Q: The target is a DUF6968 domain-containing protein from Polyangium: MTATPPIGLDPIAERELEYRDTPDAPVRKAVIRIGRPRHVPPPPGEEDLTADYWVCPYEITIEEGNVRSSHAYGADSIQALQLAISKIGVELRHLFPGHFTMDGNSEIGFPVIDNGVT

The starting nanobody, numbered sequentially, is: QVQLVESGGSLVQPGGSLRLSCAASGRTEGVFAMGWFRQAPGKEREFVAAINLLNGRTNYADSAKGRFTLSRDNTKNTVYLQMNSLKPDDTAVYYCAASDNPTFIRTEGFYDYWGQGTQVTVSS

A: All structures and binding effects here are computed predictions that only experiments could confirm.

Q: What does the first step, T103V in the binder's CDR3, do?

A: Predicted affinity is about the same, so the starting design remains the reference, the best so far. Thr103 rests against the target's Tyr53 and Gly74. Valine, with a methyl replacing the hydroxyl, also reaches Tyr73, without evident benefit.

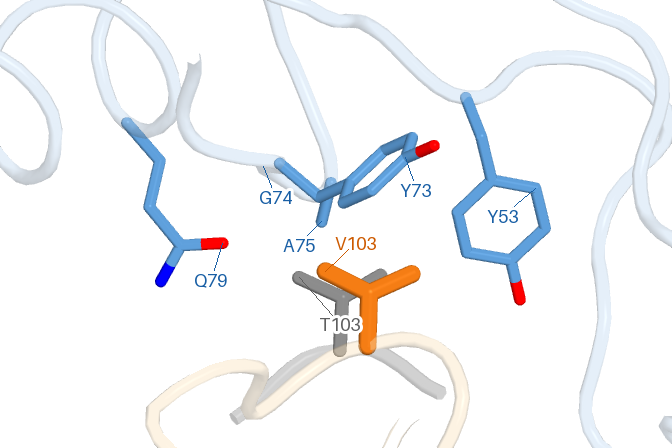
T103V near target Tyr53, Tyr73 and Gly74, with the old side chain gray, the new one orange and target residues blue. Only one of the repeated predictions is pictured each time, with dashes for its possible hydrogen bonds; only those that persist from model to model count as bonds in the text.

Q: What about T28V in CDR1?

A: Predicted affinity hardly moves, and the reference stays. Valine keeps the backbone hydrogen bond to target Asn115 and adds contact with Val117. The binder's Arg27 loses its hydrogen bond to target His94, perhaps offsetting that gain.

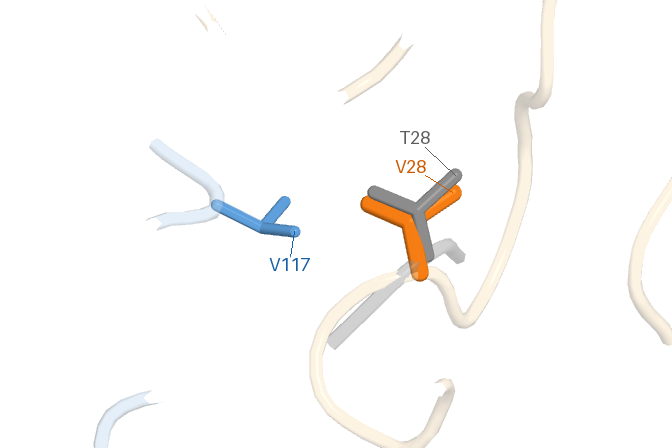
T28V beside target Val117.

Q: And V31G, in the same loop?

A: Predicted affinity is lower, so valine stays. Val31 bonds through its backbone to target Asn115, whereas the glycine variant cannot be placed reliably. Glycine's flexibility may loosen the loop that presents this bond.

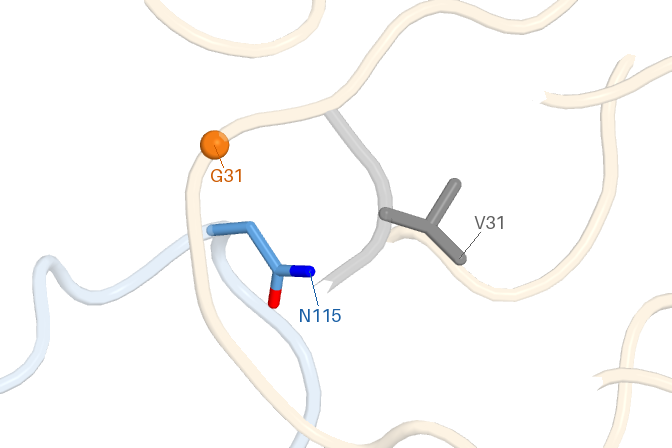
V31G laid onto the reference pose, beside target Asn115.

Q: How does F32Y, also in CDR1, fare?

A: Predicted affinity is much higher, making this the reference. Phe32 lies against the target's Ile113 and Asn115. Tyrosine keeps both, reaches Leu83, and hydrogen-bonds to Ser86 and the Ile113 backbone. Its hydroxyl probably anchors the ring in this partly polar site, outweighing the lost contact between binder Glu29 and target Val90.

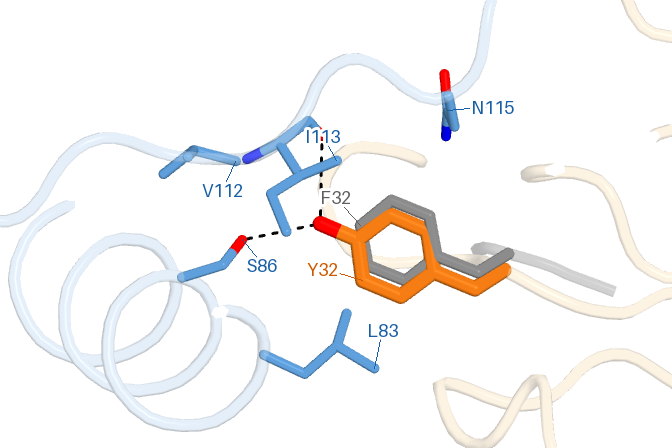
F32Y among target Leu83, Ser86, Ile113 and Asn115.

Q: What happens with N101I in CDR3?

A: It gives much lower predicted affinity and is dropped. Asn101 sits against target Tyr73, but with isoleucine no dependable binding arrangement emerges. A branched, nonpolar side chain may fit this part of the loop poorly.

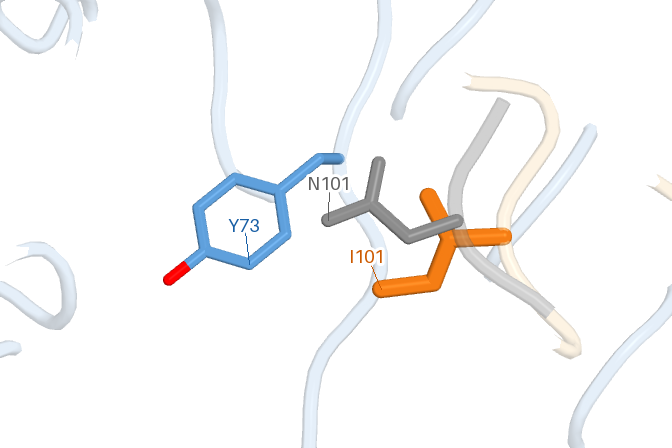
N101I laid onto the reference pose, beside target Tyr73.

Q: And L53I in CDR2 together with F104M in CDR3?

A: The pair lowers predicted affinity, so neither is kept. Ile53 meets target Asn115, which leucine only grazes. Phe104 spans the target's Pro42, Pro43, Glu46, Tyr53 and Tyr73, while methionine reaches just Thr50 and Tyr53. The binder's Pro102 and Thr103 gain contacts, but its Tyr32 loses hold of target Ile113, and its Thr107 no longer bonds to target Glu46. Losing a flat ring among prolines and tyrosines is a plausible cause, though neither mutation is tested alone.

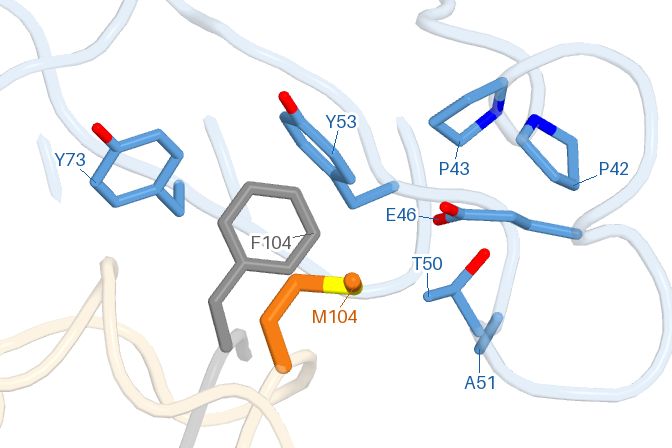
F104M among target Pro42, Pro43, Thr50, Tyr53 and Tyr73.

Q: What does Y32M do?

A: Predicted affinity is far lower, and tyrosine stays. The variant has no trustworthy placement on the target. Methionine lacks both the ring and the hydroxyl, so it presumably cannot reproduce tyrosine's packing or its bonds to target Ser86 and Ile113.

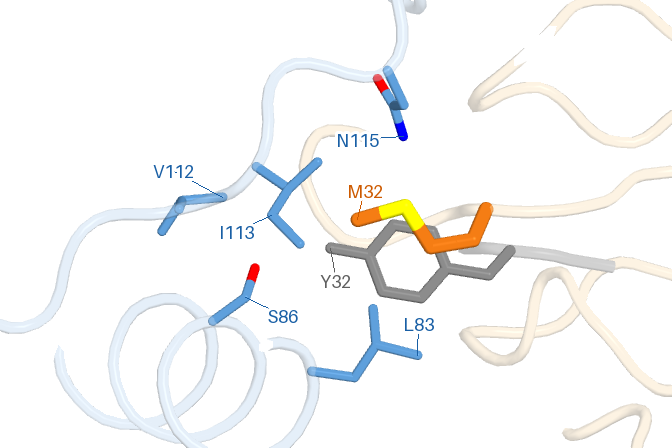
Y32M among target Leu83, Ser86, Ile113 and Asn115.

Q: How about T103V on the current reference?

A: This time predicted affinity is higher, and valine is carried forward. Threonine here touches only target Tyr53, while valine adds Tyr73 and Gly74, and binder Arg27 gains a bond to the target's His94 backbone. A nonpolar side chain seems to suit this aromatic patch, but valine makes the same contacts in the first step, so why it helps only alongside binder Tyr32 is unclear.

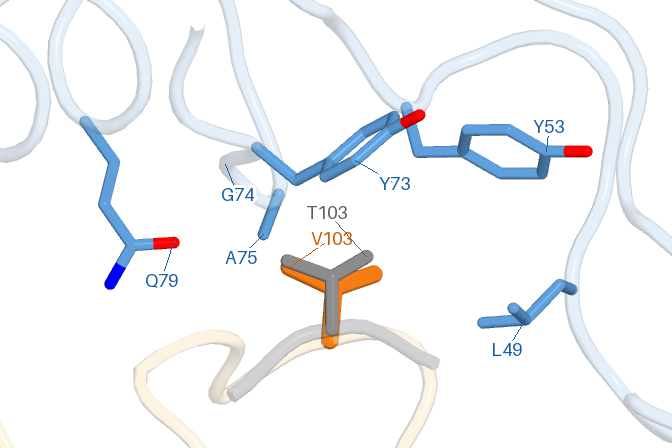
T103V near target Leu49, Tyr53, Tyr73 and Gly74.

Q: What comes of V31I with R57K in CDR2?

A: Together they give higher predicted affinity and become part of the reference. Ile31 keeps the backbone bond to target Asn115, neither residue at binder position 57 makes a lasting contact, and binder Glu29 stops packing against target His94. These contacts don't explain the gain, and neither mutation can take sole credit.

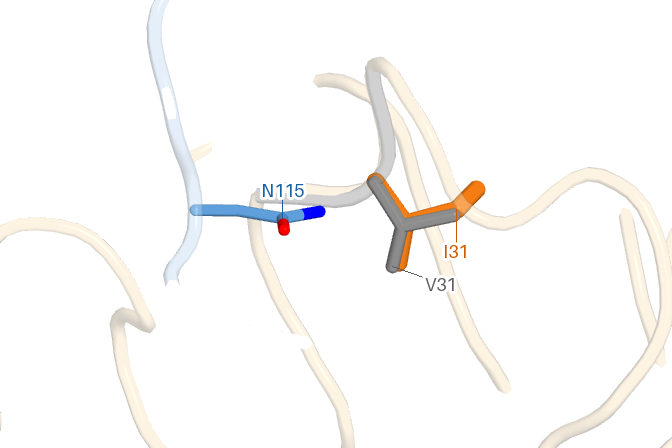
V31I beside target Asn115.

Q: And Y32L?

A: Predicted affinity is much lower, so the reference stands. Leucine retains contact with target Leu83 but loses Ile113, Asn115 and the bond to Ser86. Binder Glu29 picks up contacts with target Val112 and Asn115, without making up the loss. Nonpolar bulk alone appears insufficient at position 32.

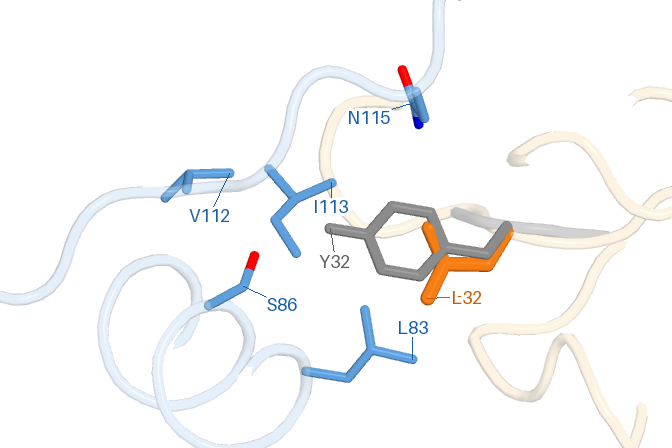
Y32L among target Leu83, Ser86, Ile113 and Asn115.

Q: What about N55D in CDR2 with I105V in CDR3?

A: This step leaves predicted affinity essentially level and is not kept. Binder position 55 has no stable contact either way. Position 105 bonds to target Glu46 through its backbone, which valine can do as well as isoleucine.

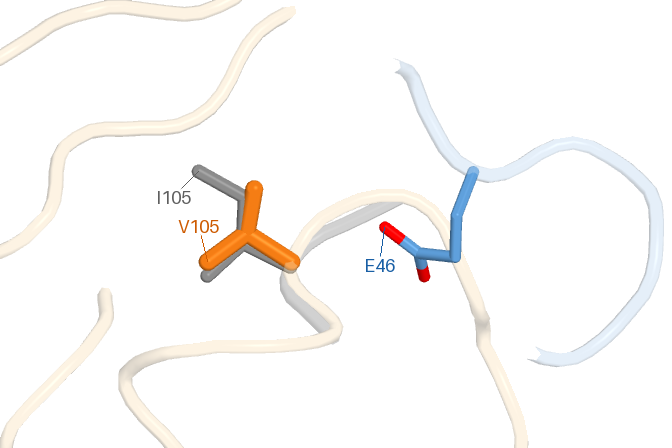
I105V beside target Glu46.

Q: How do S99G and G109E, both in CDR3, fare?

A: Predicted affinity comes out higher, and both join the reference. Binder position 99 has no persistent contact before or after. Gly109 brushes the target's Met1 and Thr2, glutamate finds no steady partner, and binder Val103 loses contact with target Tyr73. A change in loop shape is possible, but the contacts offer no explanation and the two effects cannot be separated.

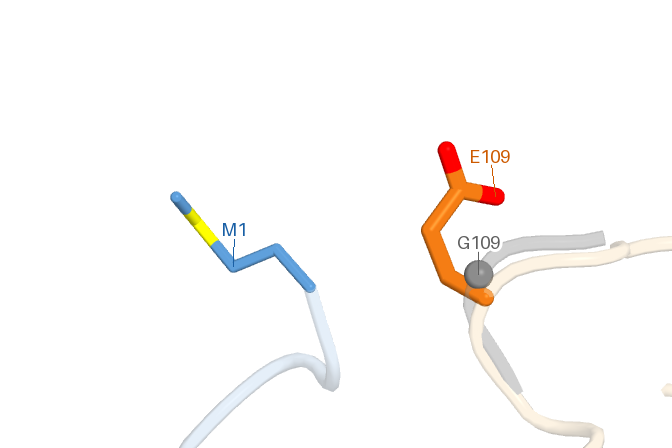
G109E near target Met1.

Q: And E29T in CDR1, paired with I105V?

A: There is little change in predicted affinity, so neither is adopted. Glu29 forms a salt bridge with target Arg93 and a hydrogen bond with His94. Threonine instead nestles against His94 and Val112, possibly an even trade. Either residue at binder position 105 only skims target Glu46.

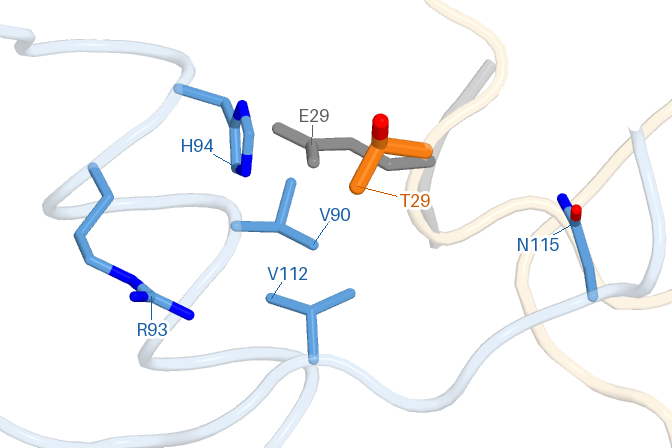
E29T near target Arg93, His94 and Val112.

Q: What follows from L54E in CDR2 with T107E in CDR3?

A: Much lower predicted affinity follows, and both are discarded. Leu54 lightly touches the target's Gln79, Leu83, Ile113 and Asp114. Thr107 rests on target Pro43 and bonds to Glu46 through both backbone and side chain. The variant cannot be positioned with confidence. Repulsion from target Asp114 or Glu46 could be responsible, through either new glutamate or both.

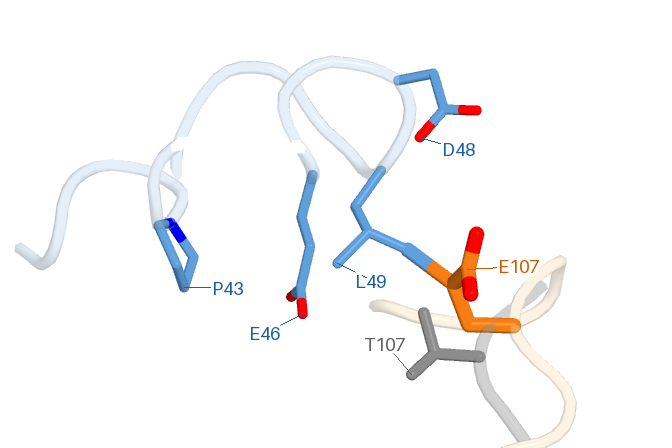
T107E near target Pro43, Glu46 and Asp48.

Q: What does I105V do alone?

A: Predicted affinity is roughly unchanged, and isoleucine stays. Both side chains make only glancing contact with target Glu46. Binder Phe110 loses its contact with target Pro43, at no apparent cost.

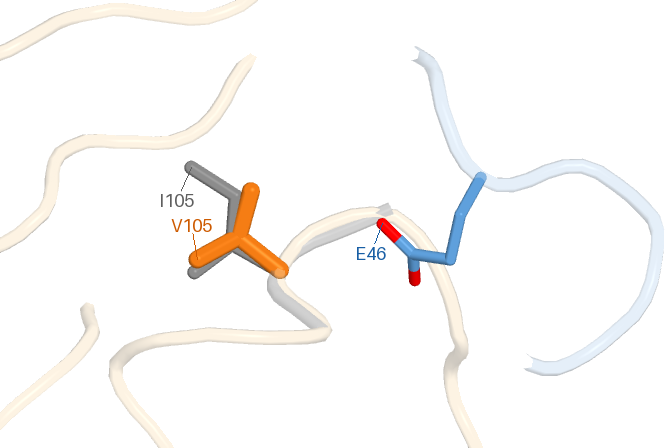
I105V next to target Glu46.

Q: And I31L?

A: Predicted affinity stays similar, so the reference holds. Leucine preserves the backbone bond to target Asn115, and binder Val103 regains contact with target Tyr73. Position 31 seems to tolerate different aliphatic shapes.

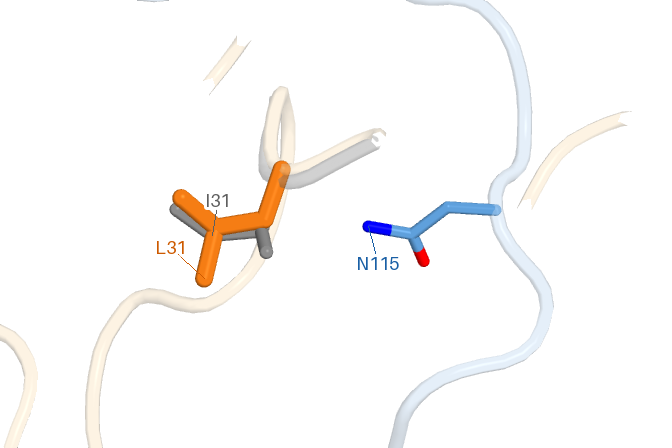
I31L beside target Asn115.

Q: Which design is best overall?

A: The one carrying V31I, F32Y, R57K, S99G, T103V and G109E. Its predicted affinity is much higher than the starting design's, and its interface is modelled with confidence.

Its sequence is: QVQLVESGGSLVQPGGSLRLSCAASGRTEGIYAMGWFRQAPGKEREFVAAINLLNGKTNYADSAKGRFTLSRDNTKNTVYLQMNSLKPDDTAVYYCAAGDNPVFIRTEEFYDYWGQGTQVTVSS

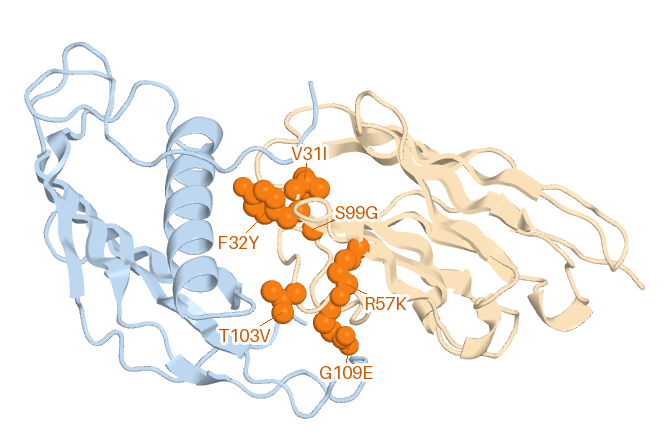
The final complex, with the target pale blue, the binder pale orange and side chains that differ from the start as orange spheres.

Q: What does this target want from a binder?

A: In CDR1, the predictions most clearly favor Tyr32, whose ring and hydroxyl suit the site formed by target Leu83, Ser86, Ile113 and Asn115. They also favor an aliphatic residue at binder position 31, whose backbone bonds to target Asn115.

In CDR3, they favor Asn101 and, given Tyr32, Val103, against the target's Tyr73 and Tyr53 respectively. Paired mutations suggest, less firmly, keeping the binder's aromatic Phe104 on that patch and its small, hydrogen-bonding Thr107 beside target Glu46. Binder Asp100 forms a salt bridge with target Lys87, though no step tests it.

The predictions argue against binder glycine at 31, methionine or leucine at 32, isoleucine at 101, L53I combined with F104M, and glutamates together at 54 and 107, near the target's own acidic residues.